# Side-chain changes at an antibody interface with a bacterial metal-binding protein

The target is a metal-binding protein from Pseudomonadota, possibly a single domain of it: MKVTILSALFIGLATSSVWAATDATVVDVYKSPTCGCCEKWIDHLKANGFTVRSHNTNNVVEYKSRLGVPPGYGSCHTAEVGGYLVEGHVPAKEIKRLLKEHPRARGLAVPGMPMDSPGMEMGGHKGAYEVFLVNRDGSTRTYAKY

The starting antibody Fv is: VH: EVQLVESGGGLVQPGGSLRLSCAASEFTFSYYFMSWVRQAPGKGLEWVSVIYTPRQIYYADSVKGRFTISRDNSKNTLYLQMNSLRAEDTGVYYCARNDGGALVYWGQGTLVTVSS VL: DIQMTQSPSSLSASVGDRVTITCQASQDISKWLNWYQQKPGKAPKLLIFDATSLYTGVPSRFSASGSGTDFTFTISSLQPEDIATYYCHQHYSYPRTFGQGTRLEIK

Modelled complex:
Amino acid sequence: MKVTILSALFIGLATSSVWAATDATVVDVYKSPTCGCCEKWIDHLKANGFTVRSHNTNNVVEYKSRLGVPPGYGSCHTAEVGGYLVEGHVPAKEIKRLLKEHPRARGLAVPGMPMDSPGMEMGGHKGAYEVFLVNRDGSTRTYAKY
Amino acid sequence: EVQLVESGGGLVQPGGSLRLSCAASEFTFSYYFMSWVRQAPGKGLEWVSVIYTPRQIYYADSVKGRFTISRDNSKNTLYLQMNSLRAEDTGVYYCARNDGGALVYWGQGTLVTVSS
Amino acid sequence: DIQMTQSPSSLSASVGDRVTITCQASQDISKWLNWYQQKPGKAPKLLIFDATSLYTGVPSRFSASGSGTDFTFTISSLQPEDIATYYCHQHYSYPRTFGQGTRLEIK
């Protein structure tokens, strides 16, 4: 009987369609094709368990506008994960914290390309930087300090 | 099309000062990192400085303490304040838009001559 | 500081020749090296980014390879309009540095 065998579907569908850990960690990154520091940050995300989809574009600014990056908080790339904005060289652990806590916010930003941020750890230089939470109204507050 | 136009070059005596400007248009200036690169007559390119945010500024060792890079995002303008000028600072100064390590768009350059 | 050494400093070649320029970094810079072309009296132009990637609109006769410390730039069949000085440029760390340049002339 065709229907009774497809009742086994409840086992197969439930288990096979739940690889959410890898899907829940997919990051869409919008960047210029020539952005070397963007590639360095992507490598950091992959090393920390994220799957990354890169989108090369000559108009990264369009995505910054659509995702609501506030003036002065921009970086060389813009990303989206789990419905959140992730702007710039945000450490993977802060992205994981964001996804776990699920705050009512646009997302996170690290303005510019601070030394010692992920993808910028070259030459033995040490630098301090902040990760900002971007509120829905575009205001920001410190989310983490490094 | 992206446009970058340098100005403010000229003849100056050693120890003098000069301020270069780079007017940017046809892109959202505040979202982009900006660099200065110079070239002495008959010589190669020398990276001078980059600015990302007001807190993220880097200089070549040859100009540290003498040159100050800045920007005014409301005027779409990049600046280079050059103090204590030396003969070896003579050259064409280019501004360039920094696309995460690549200098894709360049201005035409402005000539600085440091001579007695 | 990372020093970039190009070879040769200058060369002459005939139209149709294969031209090779090398760039050596004083330390491992992975793939974080770009190639620029500067024609006389003009600003530089990006040709190759991240060691091997051809920038949009650049003719396919231009190519490059390498990683780590040793990088190679090639013009497969030299054209008259390729008269220029060619620069490698590392973007691995600050301060950024250029090679000294390779001046290319037609015989």

The site spans the target's stretch from Ser32 to Lys40, a helical patch at Val61 and Lys64, and a methionine-rich loop from Pro111 to His125. Numbering is sequential along each chain; antibody residues are marked VH or VL, and unmarked residues are the target's. All structures and binding effects here are computed rather than measured, and may be mistaken. Each mutant is built on, and compared with, the best design so far, called the incumbent.

## The heavy-chain loops

VH N98L, in CDR-H3, is predicted to bind far better and becomes the incumbent. Neither side chain holds a steady target contact, so the effect is probably indirect, perhaps a reshaping of the loop. The VH Gly100 backbone gives up hydrogen bonds to Gly36 and Cys37, while the VH Asp99 backbone gains one to Thr34. VH Tyr31 now reaches Val69, and VL Trp32 reaches Met122.

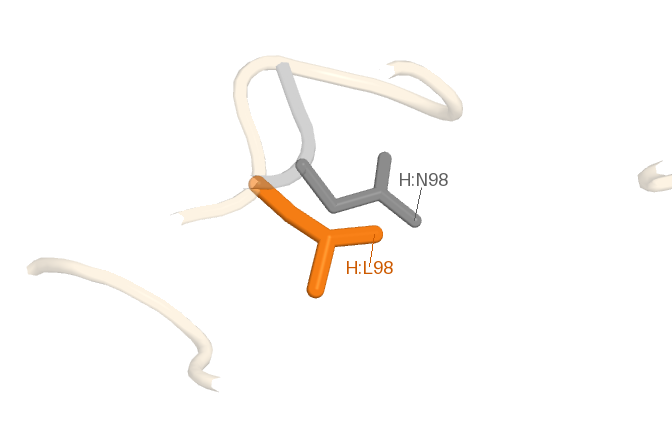
VH N98L, with the old side chain gray and the new one orange; target residues, blue in the close-ups, are too distant to appear here. In every panel, a dashed line is a polar contact in that particular model; the text counts only contacts that most of the models share.

VH F33Y together with VH G100Y is predicted to destabilize the complex severely. In the incumbent, VH Phe33 of CDR-H1 rests against Ser75, Gly112 and Met113, while VH Gly100 of CDR-H3 grazes Thr34, Cys35, Cys76 and Met113. The mutant has no reliable modelled placement. Added bulk may crowd the interface, but this pair cannot show which change is responsible.

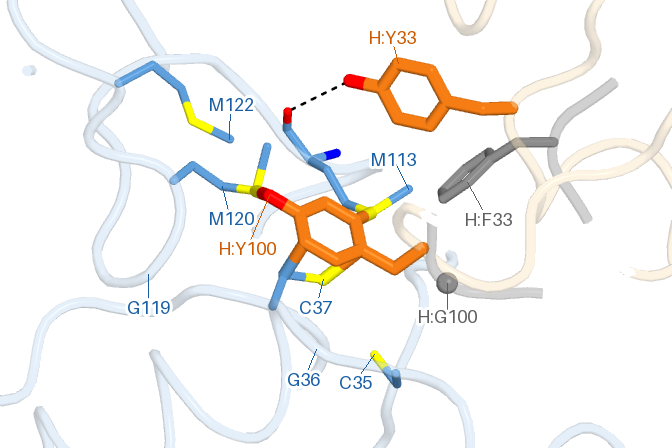
VH F33Y and VH G100Y, with Cys35, Gly36, Cys37, Met113 and Met120.

In CDR-H1, VH Y31H is predicted to bind far worse. The tyrosine covers Val61, Lys64 and Val69 and hydrogen-bonds to the Val69 backbone. The mutant cannot be positioned with confidence, but a more polar ring plausibly suits this largely nonpolar patch poorly.

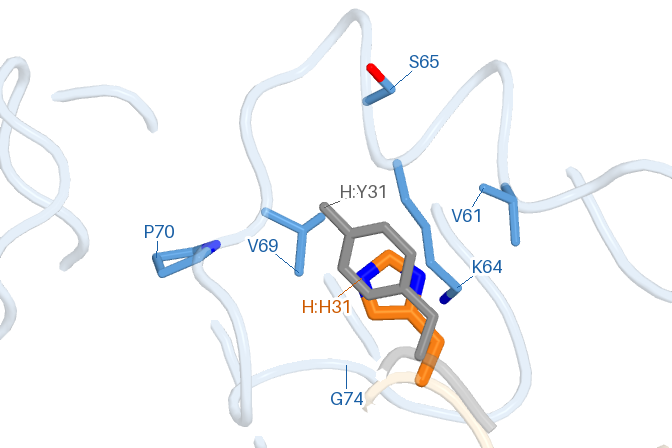
VH Y31H laid onto the earlier design's pose, near Val61, Lys64 and Val69.

Combining VH Y52R in CDR-H2 with VL Y55S in CDR-L2 is predicted to be very harmful. The tyrosines lie against Met113 and Thr34, respectively, and their replacement leaves the binding geometry uncertain. Two aromatic surfaces disappear and a charge arrives, so the cause cannot be assigned to either change.

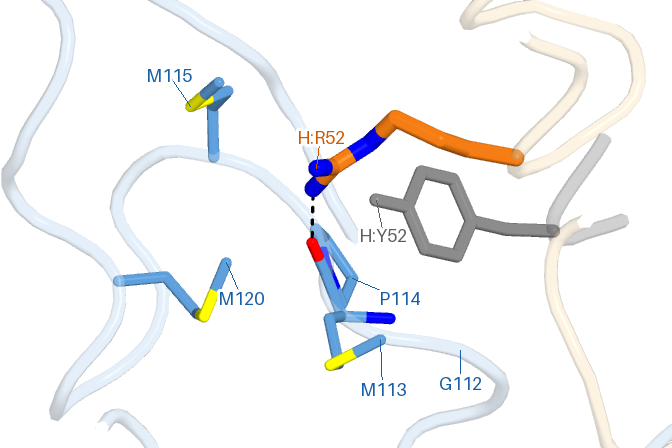
VH Y52R, with Gly112, Met113, Pro114 and Met115.

VH T53R, also in CDR-H2, is predicted to destabilize the complex greatly. The threonine sits against Pro111, and no dependable arrangement emerges with arginine. A long, charged side chain may not fit where a compact one meets the proline ring.

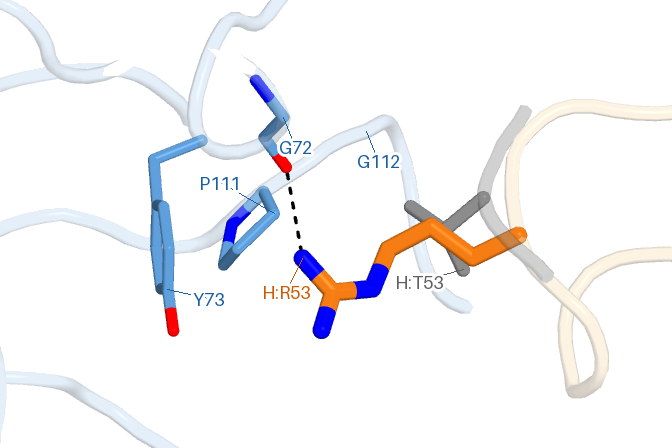
VH T53R, with Gly72, Tyr73, Pro111 and Gly112.

## The flanking patches and the tip of CDR-H3

VH Y31F with VL Y94F, in CDR-L3, is predicted to bind better, and both changes are carried forward. VH Phe31 keeps the contacts with Val61, Lys64 and Val69 without the hydrogen bond. VL Phe94 meets Met115, whereas the tyrosine touched His125 and bonded to it through its backbone; VL Ser93 also loses its hydrogen bond to His125. Removing hydroxyls may suit these nonpolar neighbours, although the two effects are not separated here.

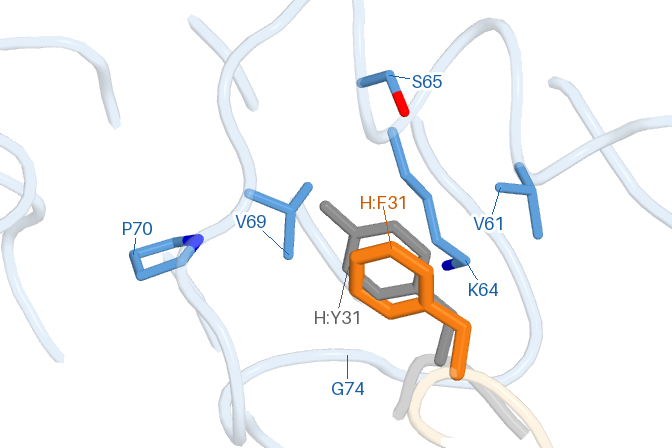
VH Y31F, with Val61, Lys64, Val69 and Pro70.

VH G100Y, this time alone, is predicted to bind far worse. The glycine only brushes Thr34 and Cys35, whereas tyrosine presses against Cys35. The loop probably needs either the clearance or the backbone freedom of glycine. This change could account for the earlier double mutant, leaving VH F33Y unresolved.

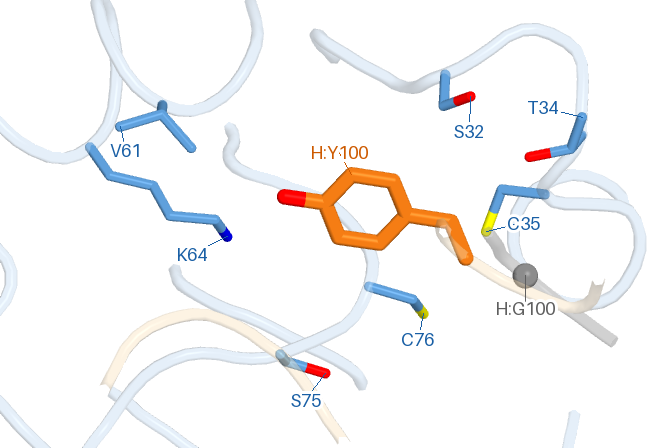
VH G100Y, with Thr34, Cys35, Ser75 and Cys76.

Next door, VH G101L is predicted to stabilize the complex and joins the incumbent. Where glycine scarcely reached Thr34, leucine nestles among Cys37, Met113 and Met122, and the hydrogen bond from VL Ser93 to His125 returns. An aliphatic side chain suits these sulfur-containing, hydrophobic neighbours and probably fills vacant space.

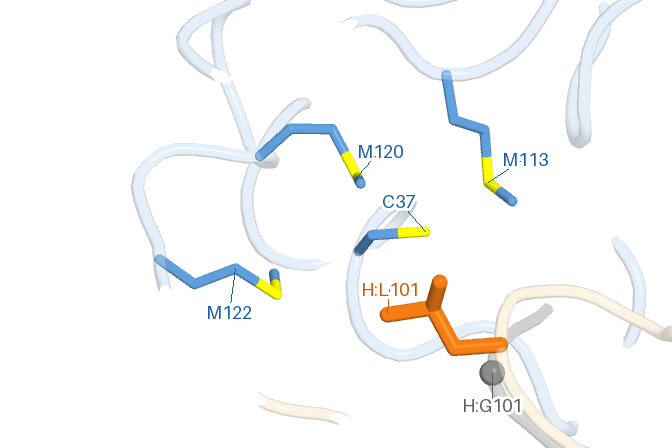
VH G101L, with Cys37, Met113, Met120 and Met122.

## Along the methionine-rich loop and Thr34

VH Q56N in CDR-H2, paired with VL W32F in CDR-L1, is predicted to be very harmful. The glutamine hydrogen-bonds to the backbones of Pro111 and Met113 and touches Gly112 and Pro114; the shorter asparagine retains only the Met113 bond. VL Phe32 keeps Gly36 and Lys40 but loses Met122. Hydrogen bonds from VL Asp50 to Gly36 and VL Tyr92 to Gly123 also vanish, although VH Arg55 gains a salt bridge with Glu130. Either shortened side chain might be responsible.

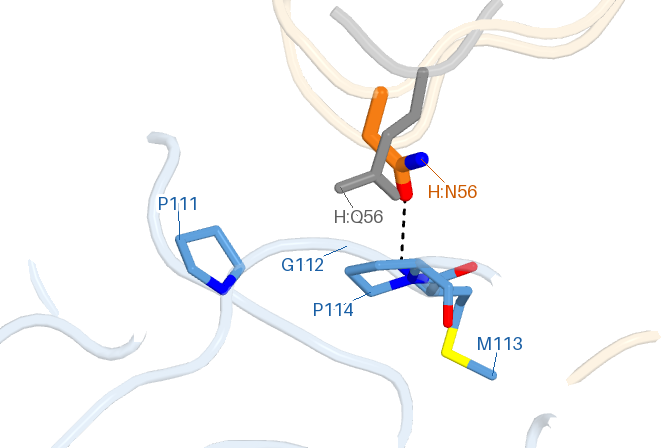
VH Q56N, with Pro111, Gly112, Met113 and Pro114.

VH G100H is predicted to destabilize the complex markedly. Histidine contacts Cys35, Cys37 and Cys76 where glycine made only glancing approaches, but VH Leu101 loses Cys37 and Met122. As with tyrosine, a ring here appears to intrude, in this case at its neighbour's expense.

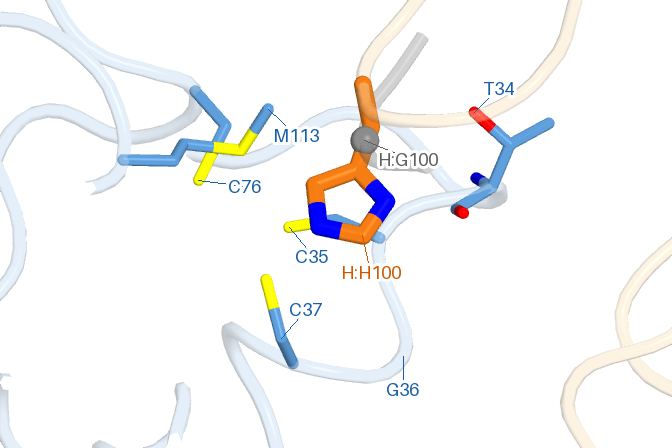
VH G100H, with Cys35, Cys37, Cys76 and Met113.

VH V104T, in CDR-H3, is predicted to be harmless, but offers no advantage and is not kept. These similarly shaped side chains both just skim Thr34, so polarity seems to matter little. A new salt bridge between VL Lys31 and Glu39 brings no evident benefit.

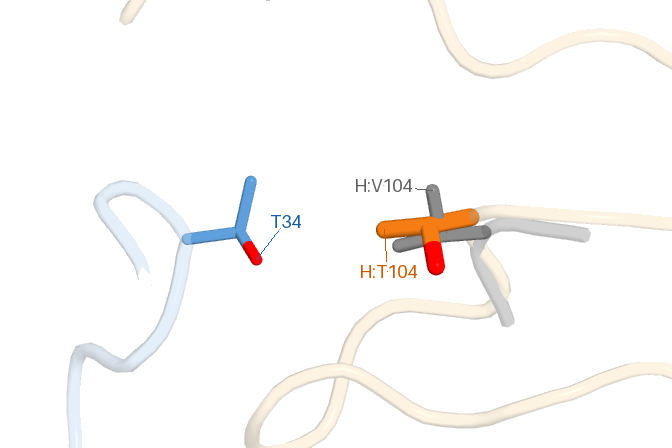
VH V104T beside Thr34.

VH L101Y is predicted to bind worse. Tyrosine keeps the leucine's partners and adds Met120, yet the backbone hydrogen bond between VL Tyr92 and Gly123 is lost. The larger, hydroxyl-bearing ring may nudge the target loop away from the light chain.

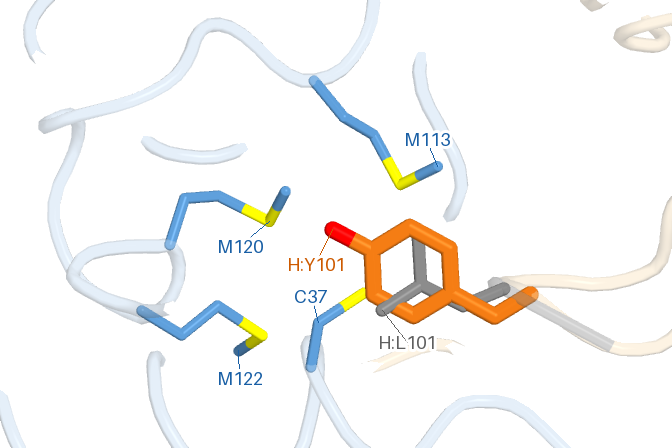
VH L101Y, with Cys37, Met113, Met120 and Met122.

With VH D99E, predicted binding is about the same, and the incumbent stands. Both acids touch Ser32. The longer glutamate adds a hydrogen bond to it, but the backbone bond to Thr34 disappears, apparently an even exchange.

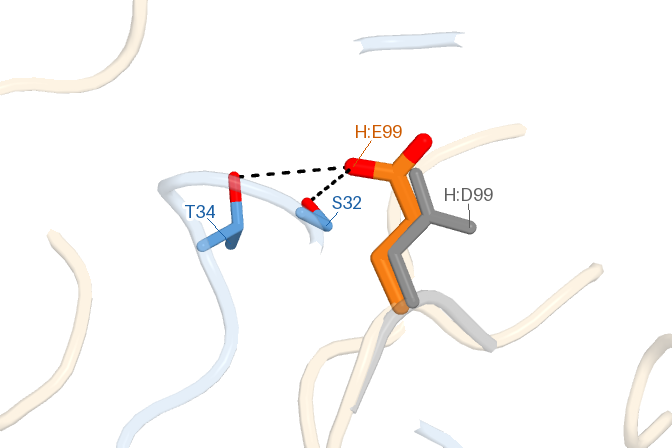
VH D99E, with Ser32 and Thr34.

The reversion VL F94Y is predicted to be neutral and is not adopted. Either ring lies against Met115, though the backbone bond to His125, present again in the incumbent, is absent with tyrosine. This suggests that VH Y31F supplied the earlier paired improvement, with the caveat that VH Leu101 has since been added.

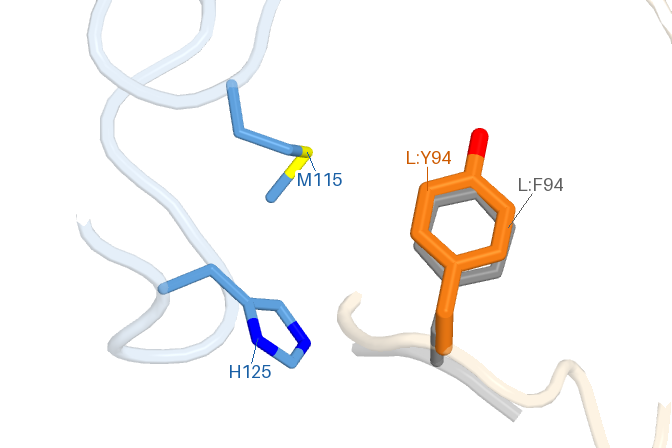
VL F94Y, with Met115 and His125.

VH Q56L is predicted to be harmful. Leucine still touches Pro114 but cannot form the glutamine's hydrogen bonds to Pro111 and Met113. Contacts of VH Tyr58 with Met115 and VL Tyr55 with Thr34 also lapse. The exposed target backbone seems to need a polar partner with sufficient reach, consistent with the asparagine mutant.

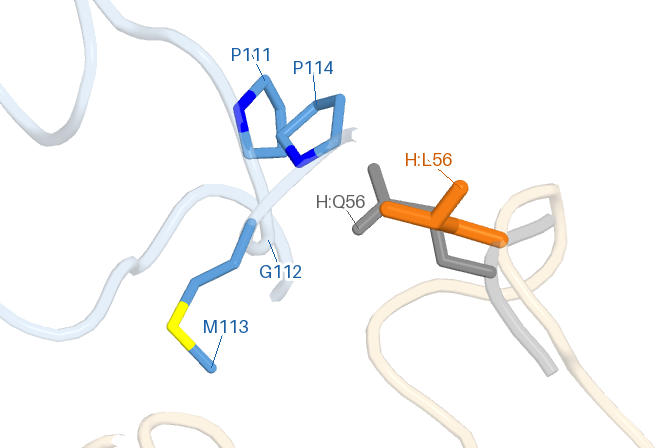
VH Q56L, with Pro111, Gly112, Met113 and Pro114.

## CDR-H1 and the Val61 helix

VH Y32W leaves predicted binding essentially unchanged, so tyrosine stays. Tryptophan preserves the contact with Val61 and extends to Val60. There appears to be room for a larger ring, but little reward for it.

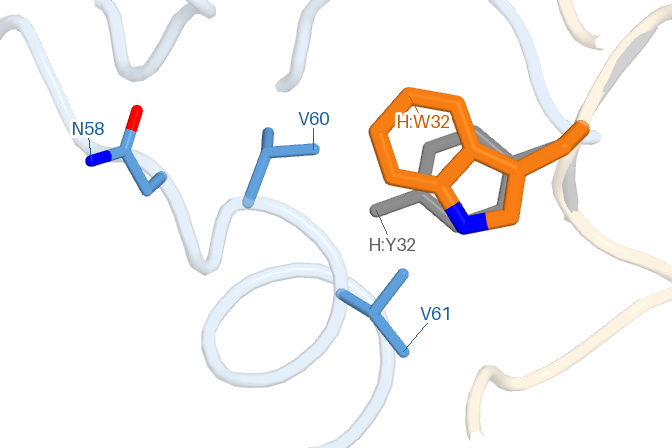
VH Y32W, with Asn58, Val60 and Val61.

VH F31V is predicted to be harmless, without displacing the incumbent. Valine keeps Val61 and Lys64 but falls short of Val69. Read alongside the histidine mutant, this suggests that hydrophobic character matters more here than aromaticity or size.

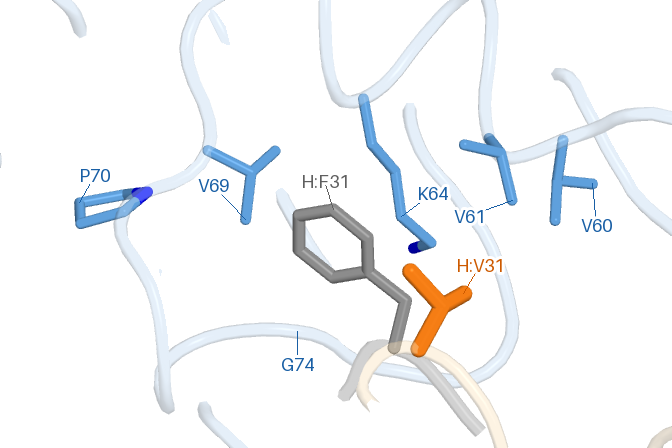
VH F31V, with Val61, Lys64 and Val69.

## What the target asks of a binder

The best design overall carries VH Y31F, VH N98L, VH G101L and VL Y94F, and is predicted to bind far better than the start, with a confidently modelled interface: VH: EVQLVESGGGLVQPGGSLRLSCAASEFTFSFYFMSWVRQAPGKGLEWVSVIYTPRQIYYADSVKGRFTISRDNSKNTLYLQMNSLRAEDTGVYYCARLDGLALVYWGQGTLVTVSS VL: DIQMTQSPSSLSASVGDRVTITCQASQDISKWLNWYQQKPGKAPKLLIFDATSLYTGVPSRFSASGSGTDFTFTISSLQPEDIATYYCHQHYSFPRTFGQGTRLEIK

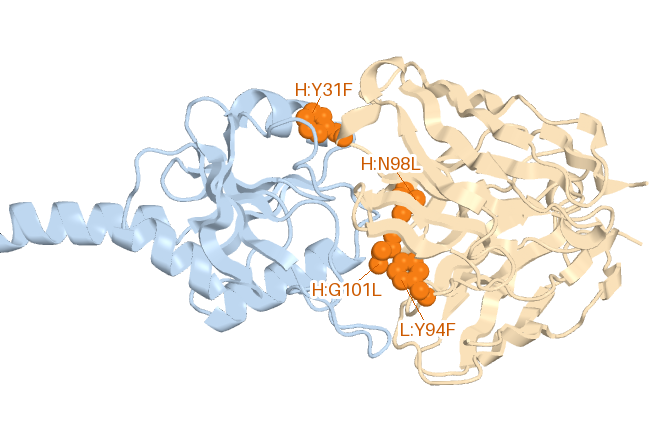
The whole final complex, with the target pale blue, the binder pale orange and side chains that differ from the start as orange spheres.

The predictions favor a CDR-H3 with leucine at VH 98, probably for loop shape, glycine at VH 100 beside Cys35, and leucine at VH 101 among Cys37, Met113 and Met122. They also favor a hydrophobic residue at VH 31 against Val61 and Lys64, a compact threonine at VH 53 against Pro111, and glutamine at VH 56 to bond with the target backbone.

Aromatic residues at VH 33, VH 52, VL 32 and VL 55 supply further contacts, but were changed only in pairs, so their individual importance is unsettled. VH 32, VH 99, VH 104 and VL 94 tolerate the conservative changes tried.

The predictions disfavor rings at VH 100, tyrosine in place of leucine at VH 101, histidine at VH 31, arginine at VH 53 and leucine at VH 56. Extra contacts are not enough in themselves: the modelled interface rewards a fit that preserves neighbouring interactions.